Scientist: The target is the flavin reductase (DIM6/NTAB) family NADH-FMN oxidoreductase RutF, from Streptomycetaceae.

Target sequence: MSTQLRAALGTFATGICVVTTFAERDGRRAHDALTVRSFASVSLDPPLVSLALPRDGEFLDRLLAAGVWAVSILDVAGDDLAEAFTADRGTRATVLATCATTPGPRTGALVLDAPGWLECALHDRHDLGDHTVVIGQVLATGGRPRRPPLVSLDGALRALTES

Starting minibinder: GAYEQFRYNLQLILRVLLRHMEPGEEDEIAEIVADWLHAVGQSTAAPAQAIIETFDPEVRAKGQRLLPALRRRLRELAQ

Every structure and outcome here is a model's prediction, not an experimental result.

First comes L17->F. The binder's L17, in helix 1, rests against target T98. Is the swap a predicted help, a hindrance, or neither for binding?

Colleague: A hindrance. The variant has no reliable placement on the target, so there are no new contacts to read. A rigid ring may be too bulky beside T98.

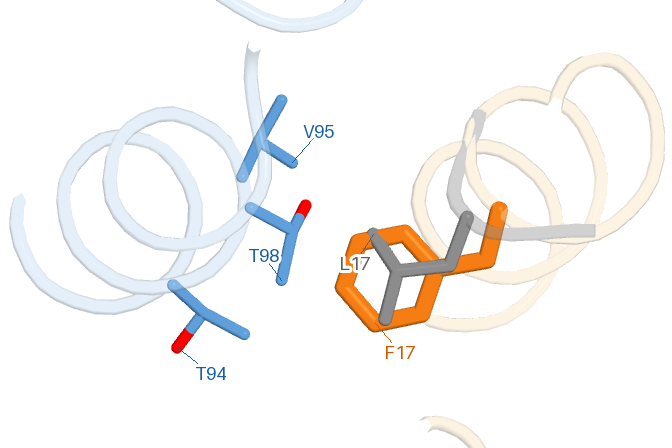
L17->F near target T94, V95 and T98, with the old side chain gray, the new one orange and the target's residues blue. In every panel, a dashed line is a polar contact in that particular model; a bond that most other predictions lack is treated as absent in the text.

Scientist: The binder's R19, in helix 1, forms salt bridges with target D79 and D80. Would you label R19->S a predicted gain, loss, or neutral?

Colleague: A loss, with no dependable bound arrangement. Serine is short and uncharged, so it probably cannot replace the attraction to those aspartates.

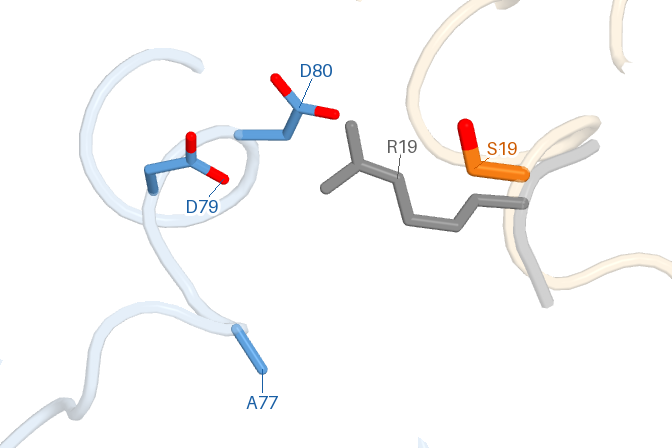
R19->S near target A77, D79 and D80.

Scientist: The binder's Y8, early in helix 1, lies against target E83 and hydrogen-bonds to it. Is Y8->H expected to engage the target more strongly?

Colleague: No, about as strongly, so the starting design remains the baseline. Histidine makes no lasting contact, suggesting that the tyrosine's contacts contribute little.

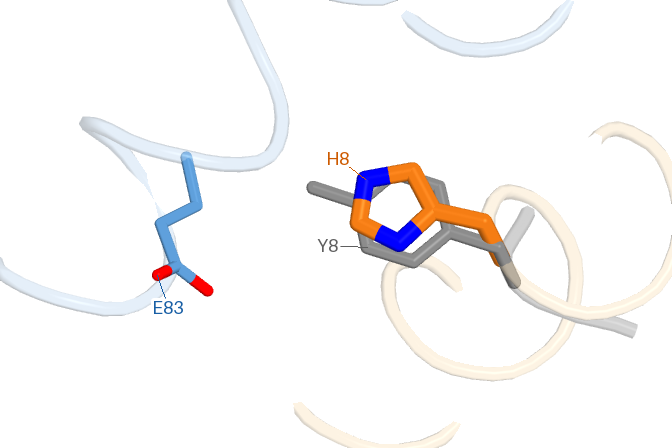
Y8->H near target E83.

Scientist: The binder's R15, also in helix 1, leans on target D80 and forms a salt bridge with E83. Is predicted binding weaker or stronger with R15->Y?

Colleague: Weaker, and the modelled complex is uncertain. Losing a positive charge beside acidic residues could be responsible, as could the bulky ring.

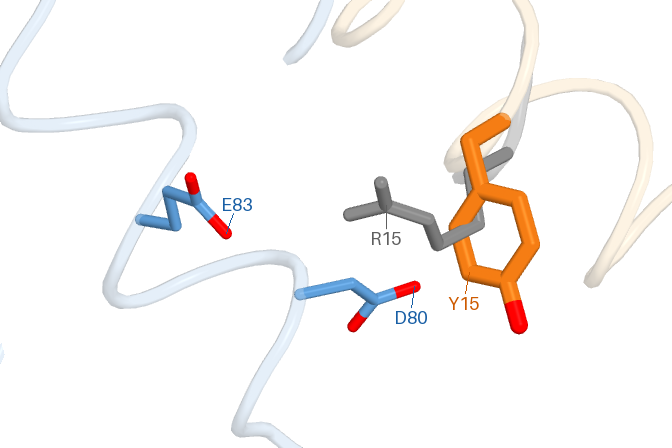
R15->Y near target D80 and E83.

Scientist: The binder's H20, late in helix 1, has no consistent target contact. Does H20->R retain less predicted affinity than the baseline?

Colleague: No, it holds far more and becomes the baseline. R20 forms a salt bridge with target D80 and lies against L81. The binder's R19 also settles against D80, while Y8 loses its hydrogen bond. Arginine's reach and charge probably suit this acidic patch better than the shorter, mostly neutral histidine.

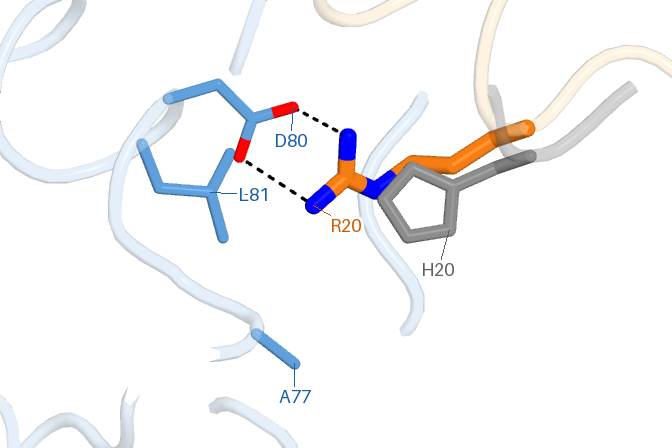
H20->R near target A77, D80 and L81.

Scientist: The binder's I13, midway along helix 1, nestles against target T91 and T94. What is the predicted verdict on I13->F: help, hindrance, or neither?

Colleague: A large hindrance. No trustworthy complex emerges, so I can only infer that the space by those threonines fits isoleucine but not a broad ring.

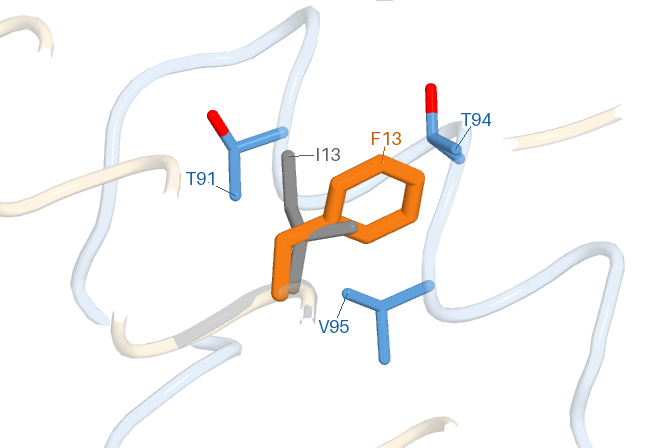
I13->F near target T91, T94 and V95.

Scientist: Back to the binder's L17, against target T98. Is L17->M a computed gain, loss, or neutral for binding?

Colleague: Neutral, so it is not kept. Methionine touches target T94 as well as T98, and the binder's Y8 again lies against E83 and hydrogen-bonds to it. A flexible chain of about leucine's size seems tolerated, but the added contacts bring no clear benefit.

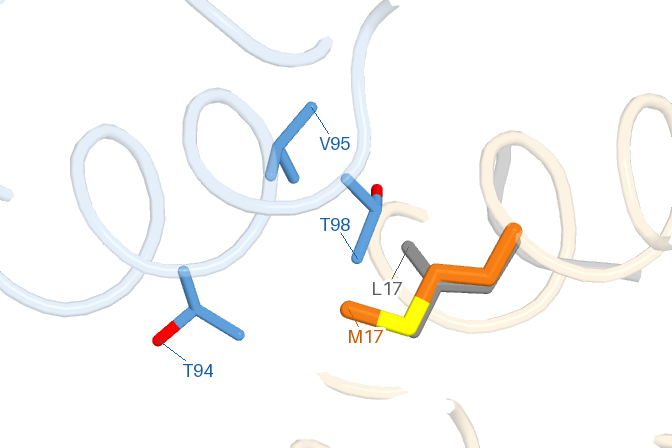
L17->M near target T94, V95 and T98.

Scientist: In the binder's helix 2, E28 has no regular target contact, and I32 sits against target T98. Is E28->R/I32->A predicted to engage the target more strongly?

Colleague: Yes, far more strongly, and both swaps join the baseline. R28 only grazes target A97 and T98, and A32 only brushes T94 and T98. Elsewhere, the binder's Y8 hydrogen-bonds to target E83, L17 meets V95, and R20 hydrogen-bonds to the A77 backbone. The binder's N9, R15 and V16 lose their packing against T91, D80 and L81, respectively.

Replacing a negative charge with a positive one may suit this acidic target, and a smaller residue may let the helices settle differently. The swaps come together, so neither can take the credit.

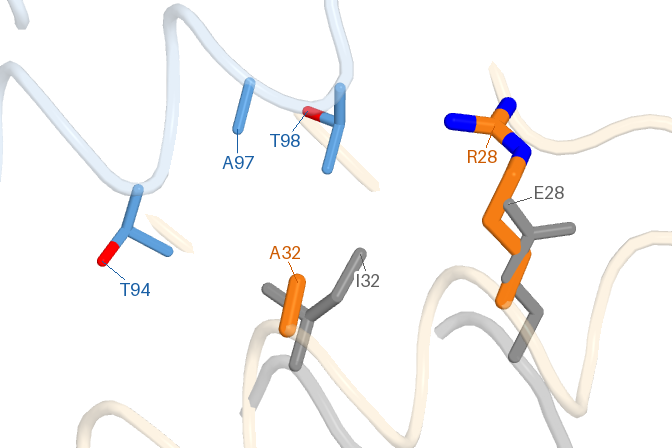
E28->R/I32->A near target T94, A97 and T98.

Scientist: The binder's R19 pairs with target D79 and D80 and rests on the latter. Weaker or stronger in the prediction: R19->K?

Colleague: Neither, so arginine stays. Lysine keeps the D80 salt bridge and hydrogen-bonds to the target's A77 backbone, while the binder's R20 loses its own bond there. Given the loss with serine, a long, positive side chain seems to be what matters.

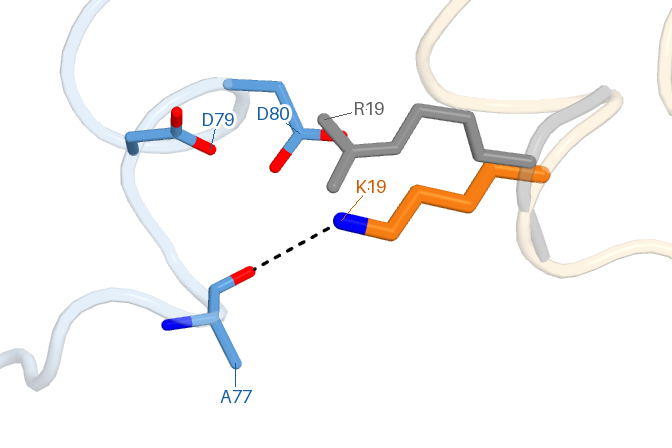
R19->K near target A77, D79 and D80.

Scientist: The binder's W36, in helix 2, lies against target T94. Does W36->Y retain less computed affinity than the baseline?

Colleague: No, about the same, and tryptophan stays. Tyrosine touches target G90 as well as T94, so either aromatic ring apparently covers this surface adequately.

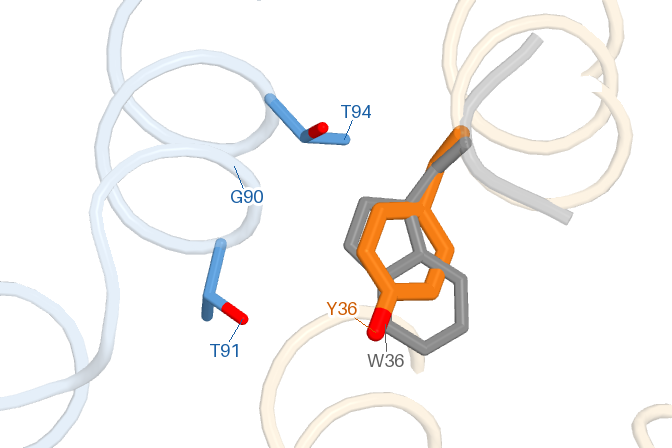
W36->Y near target G90, T91 and T94.

Scientist: The binder's L17 now contacts target V95 and T98. Is L17->A expected to help binding, hinder it, or neither?

Colleague: It helps, giving a new baseline. Alanine still touches T98, while the binder's N9, I13 and V16 gain packing against target T91, V95 and L81, respectively. Less bulk may let helix 1 sit more snugly, which fits phenylalanine faring worse and methionine making no difference.

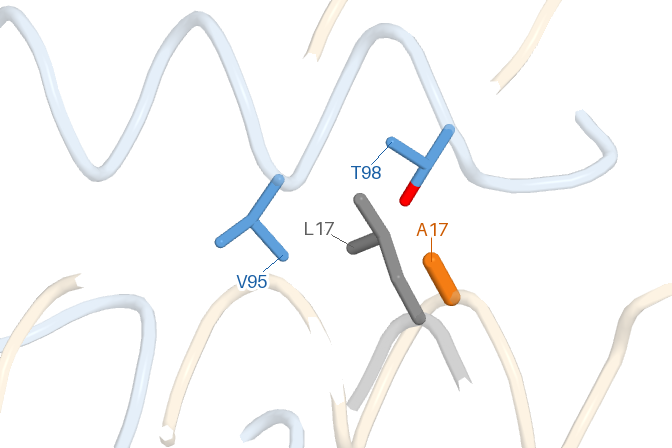
L17->A near target V95 and T98.

Scientist: The binder's I13 now sits among target T91, T94 and V95. How would you label I13->R for predicted binding: gain, loss, or neutral?

Colleague: A large loss, and the binder cannot be placed with any certainty. Arginine probably forces a long, charged chain into a snug, uncharged site. Together with phenylalanine, it suggests this position needs something compact and hydrophobic.

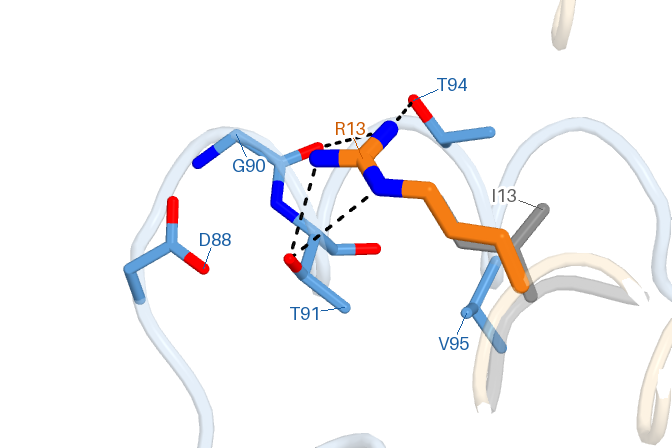
I13->R near target D88, G90, T91, T94 and V95.

Scientist: In this baseline, the binder's R15 only skims target D80. Will R15->K engage the target more strongly in the model?

Colleague: No, about as strongly, so the baseline stands. Lysine rests against D80. It preserves the charge and flexibility that tyrosine lacks, which may explain the difference, although those variants have different baselines.

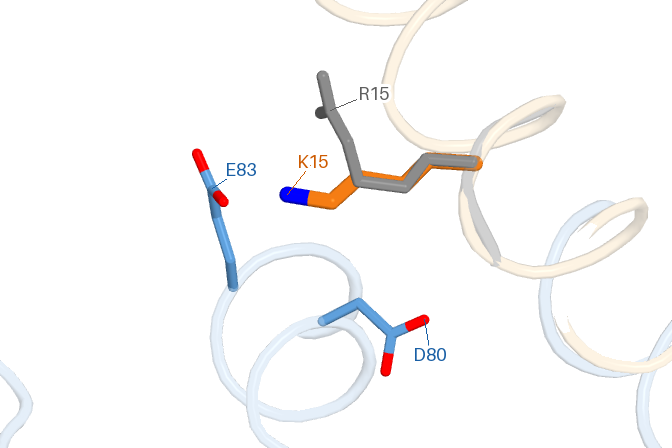
R15->K near target D80 and E83.

Scientist: The binder's Y8 hydrogen-bonds to target E83. Is modelled binding weaker or stronger with Y8->F?

Colleague: Neither, and tyrosine stays. Without the hydroxyl, the ring makes only glancing contact with E83. As with histidine, the hydrogen bond looks dispensable.

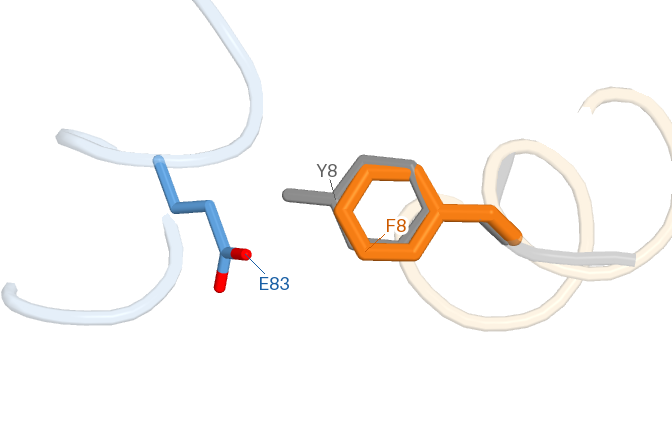
Y8->F near target E83.

Scientist: The binder's A17 touches target T98, and its R28 now hydrogen-bonds to the backbone of target A97 and T98. Does A17->N/R28->N retain less predicted affinity than the baseline?

Colleague: Yes, it retains less, so neither swap is kept. N17 hydrogen-bonds to T98, N28 scarcely reaches that residue, and the binder's I13 loses contact with target V95. A larger, polar residue at 17 may disturb the packing, or the shorter one at 28 may cost useful backbone bonds. This variant cannot separate the two.

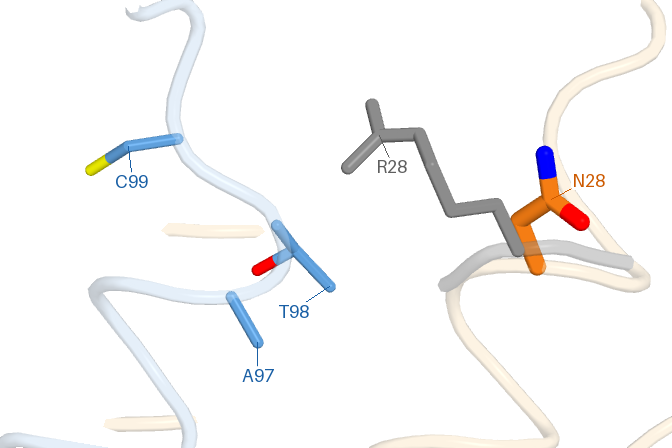
R28->N near target A97, T98 and C99.

Scientist: Which design ranks best overall?

Colleague: The one carrying L17->A/H20->R/E28->R/I32->A. It is predicted to bind far better than the start, with a confidently modelled interface.

Its sequence: GAYEQFRYNLQLILRVALRRMEPGEEDRIAEAVADWLHAVGQSTAAPAQAIIETFDPEVRAKGQRLLPALRRRLRELAQ

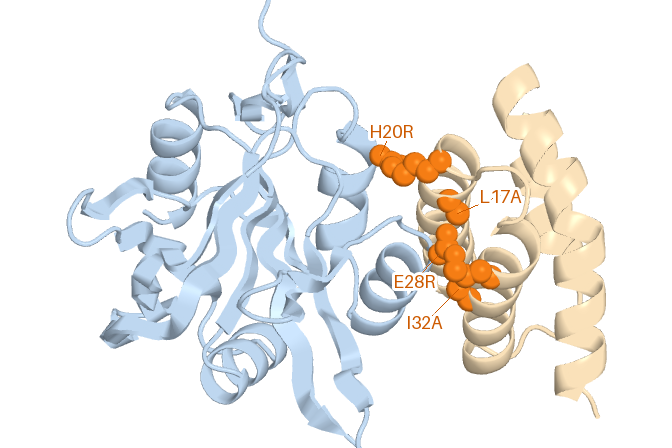
The whole final complex, with the target pale blue, the binder pale orange and side chains that differ from the start as orange spheres.

Scientist: So what does this target want from a binder?

Colleague: The predictions favor long, positive side chains facing target D79 and D80: arginine at binder position 20, and arginine or lysine at 19. Beside them, they favor close hydrophobic packing along helix 1, with isoleucine at 13 against target T91, T94 and V95, and a small alanine at 17 against T98. The binder's L12, V16 and I29 add packing, and N9 hydrogen-bonds to target D88, though no variant tests them.

In helix 2, the predictions favor arginine at 28, reaching the target backbone, together with alanine at 32. There is latitude at binder position 8 for tyrosine, histidine or phenylalanine, at 15 for arginine or lysine, and at 36 for tryptophan or tyrosine. They disfavor serine at 19, tyrosine at 15, phenylalanine at 17, paired asparagines at 17 and 28, and above all a bulky ring or long, charged chain at 13.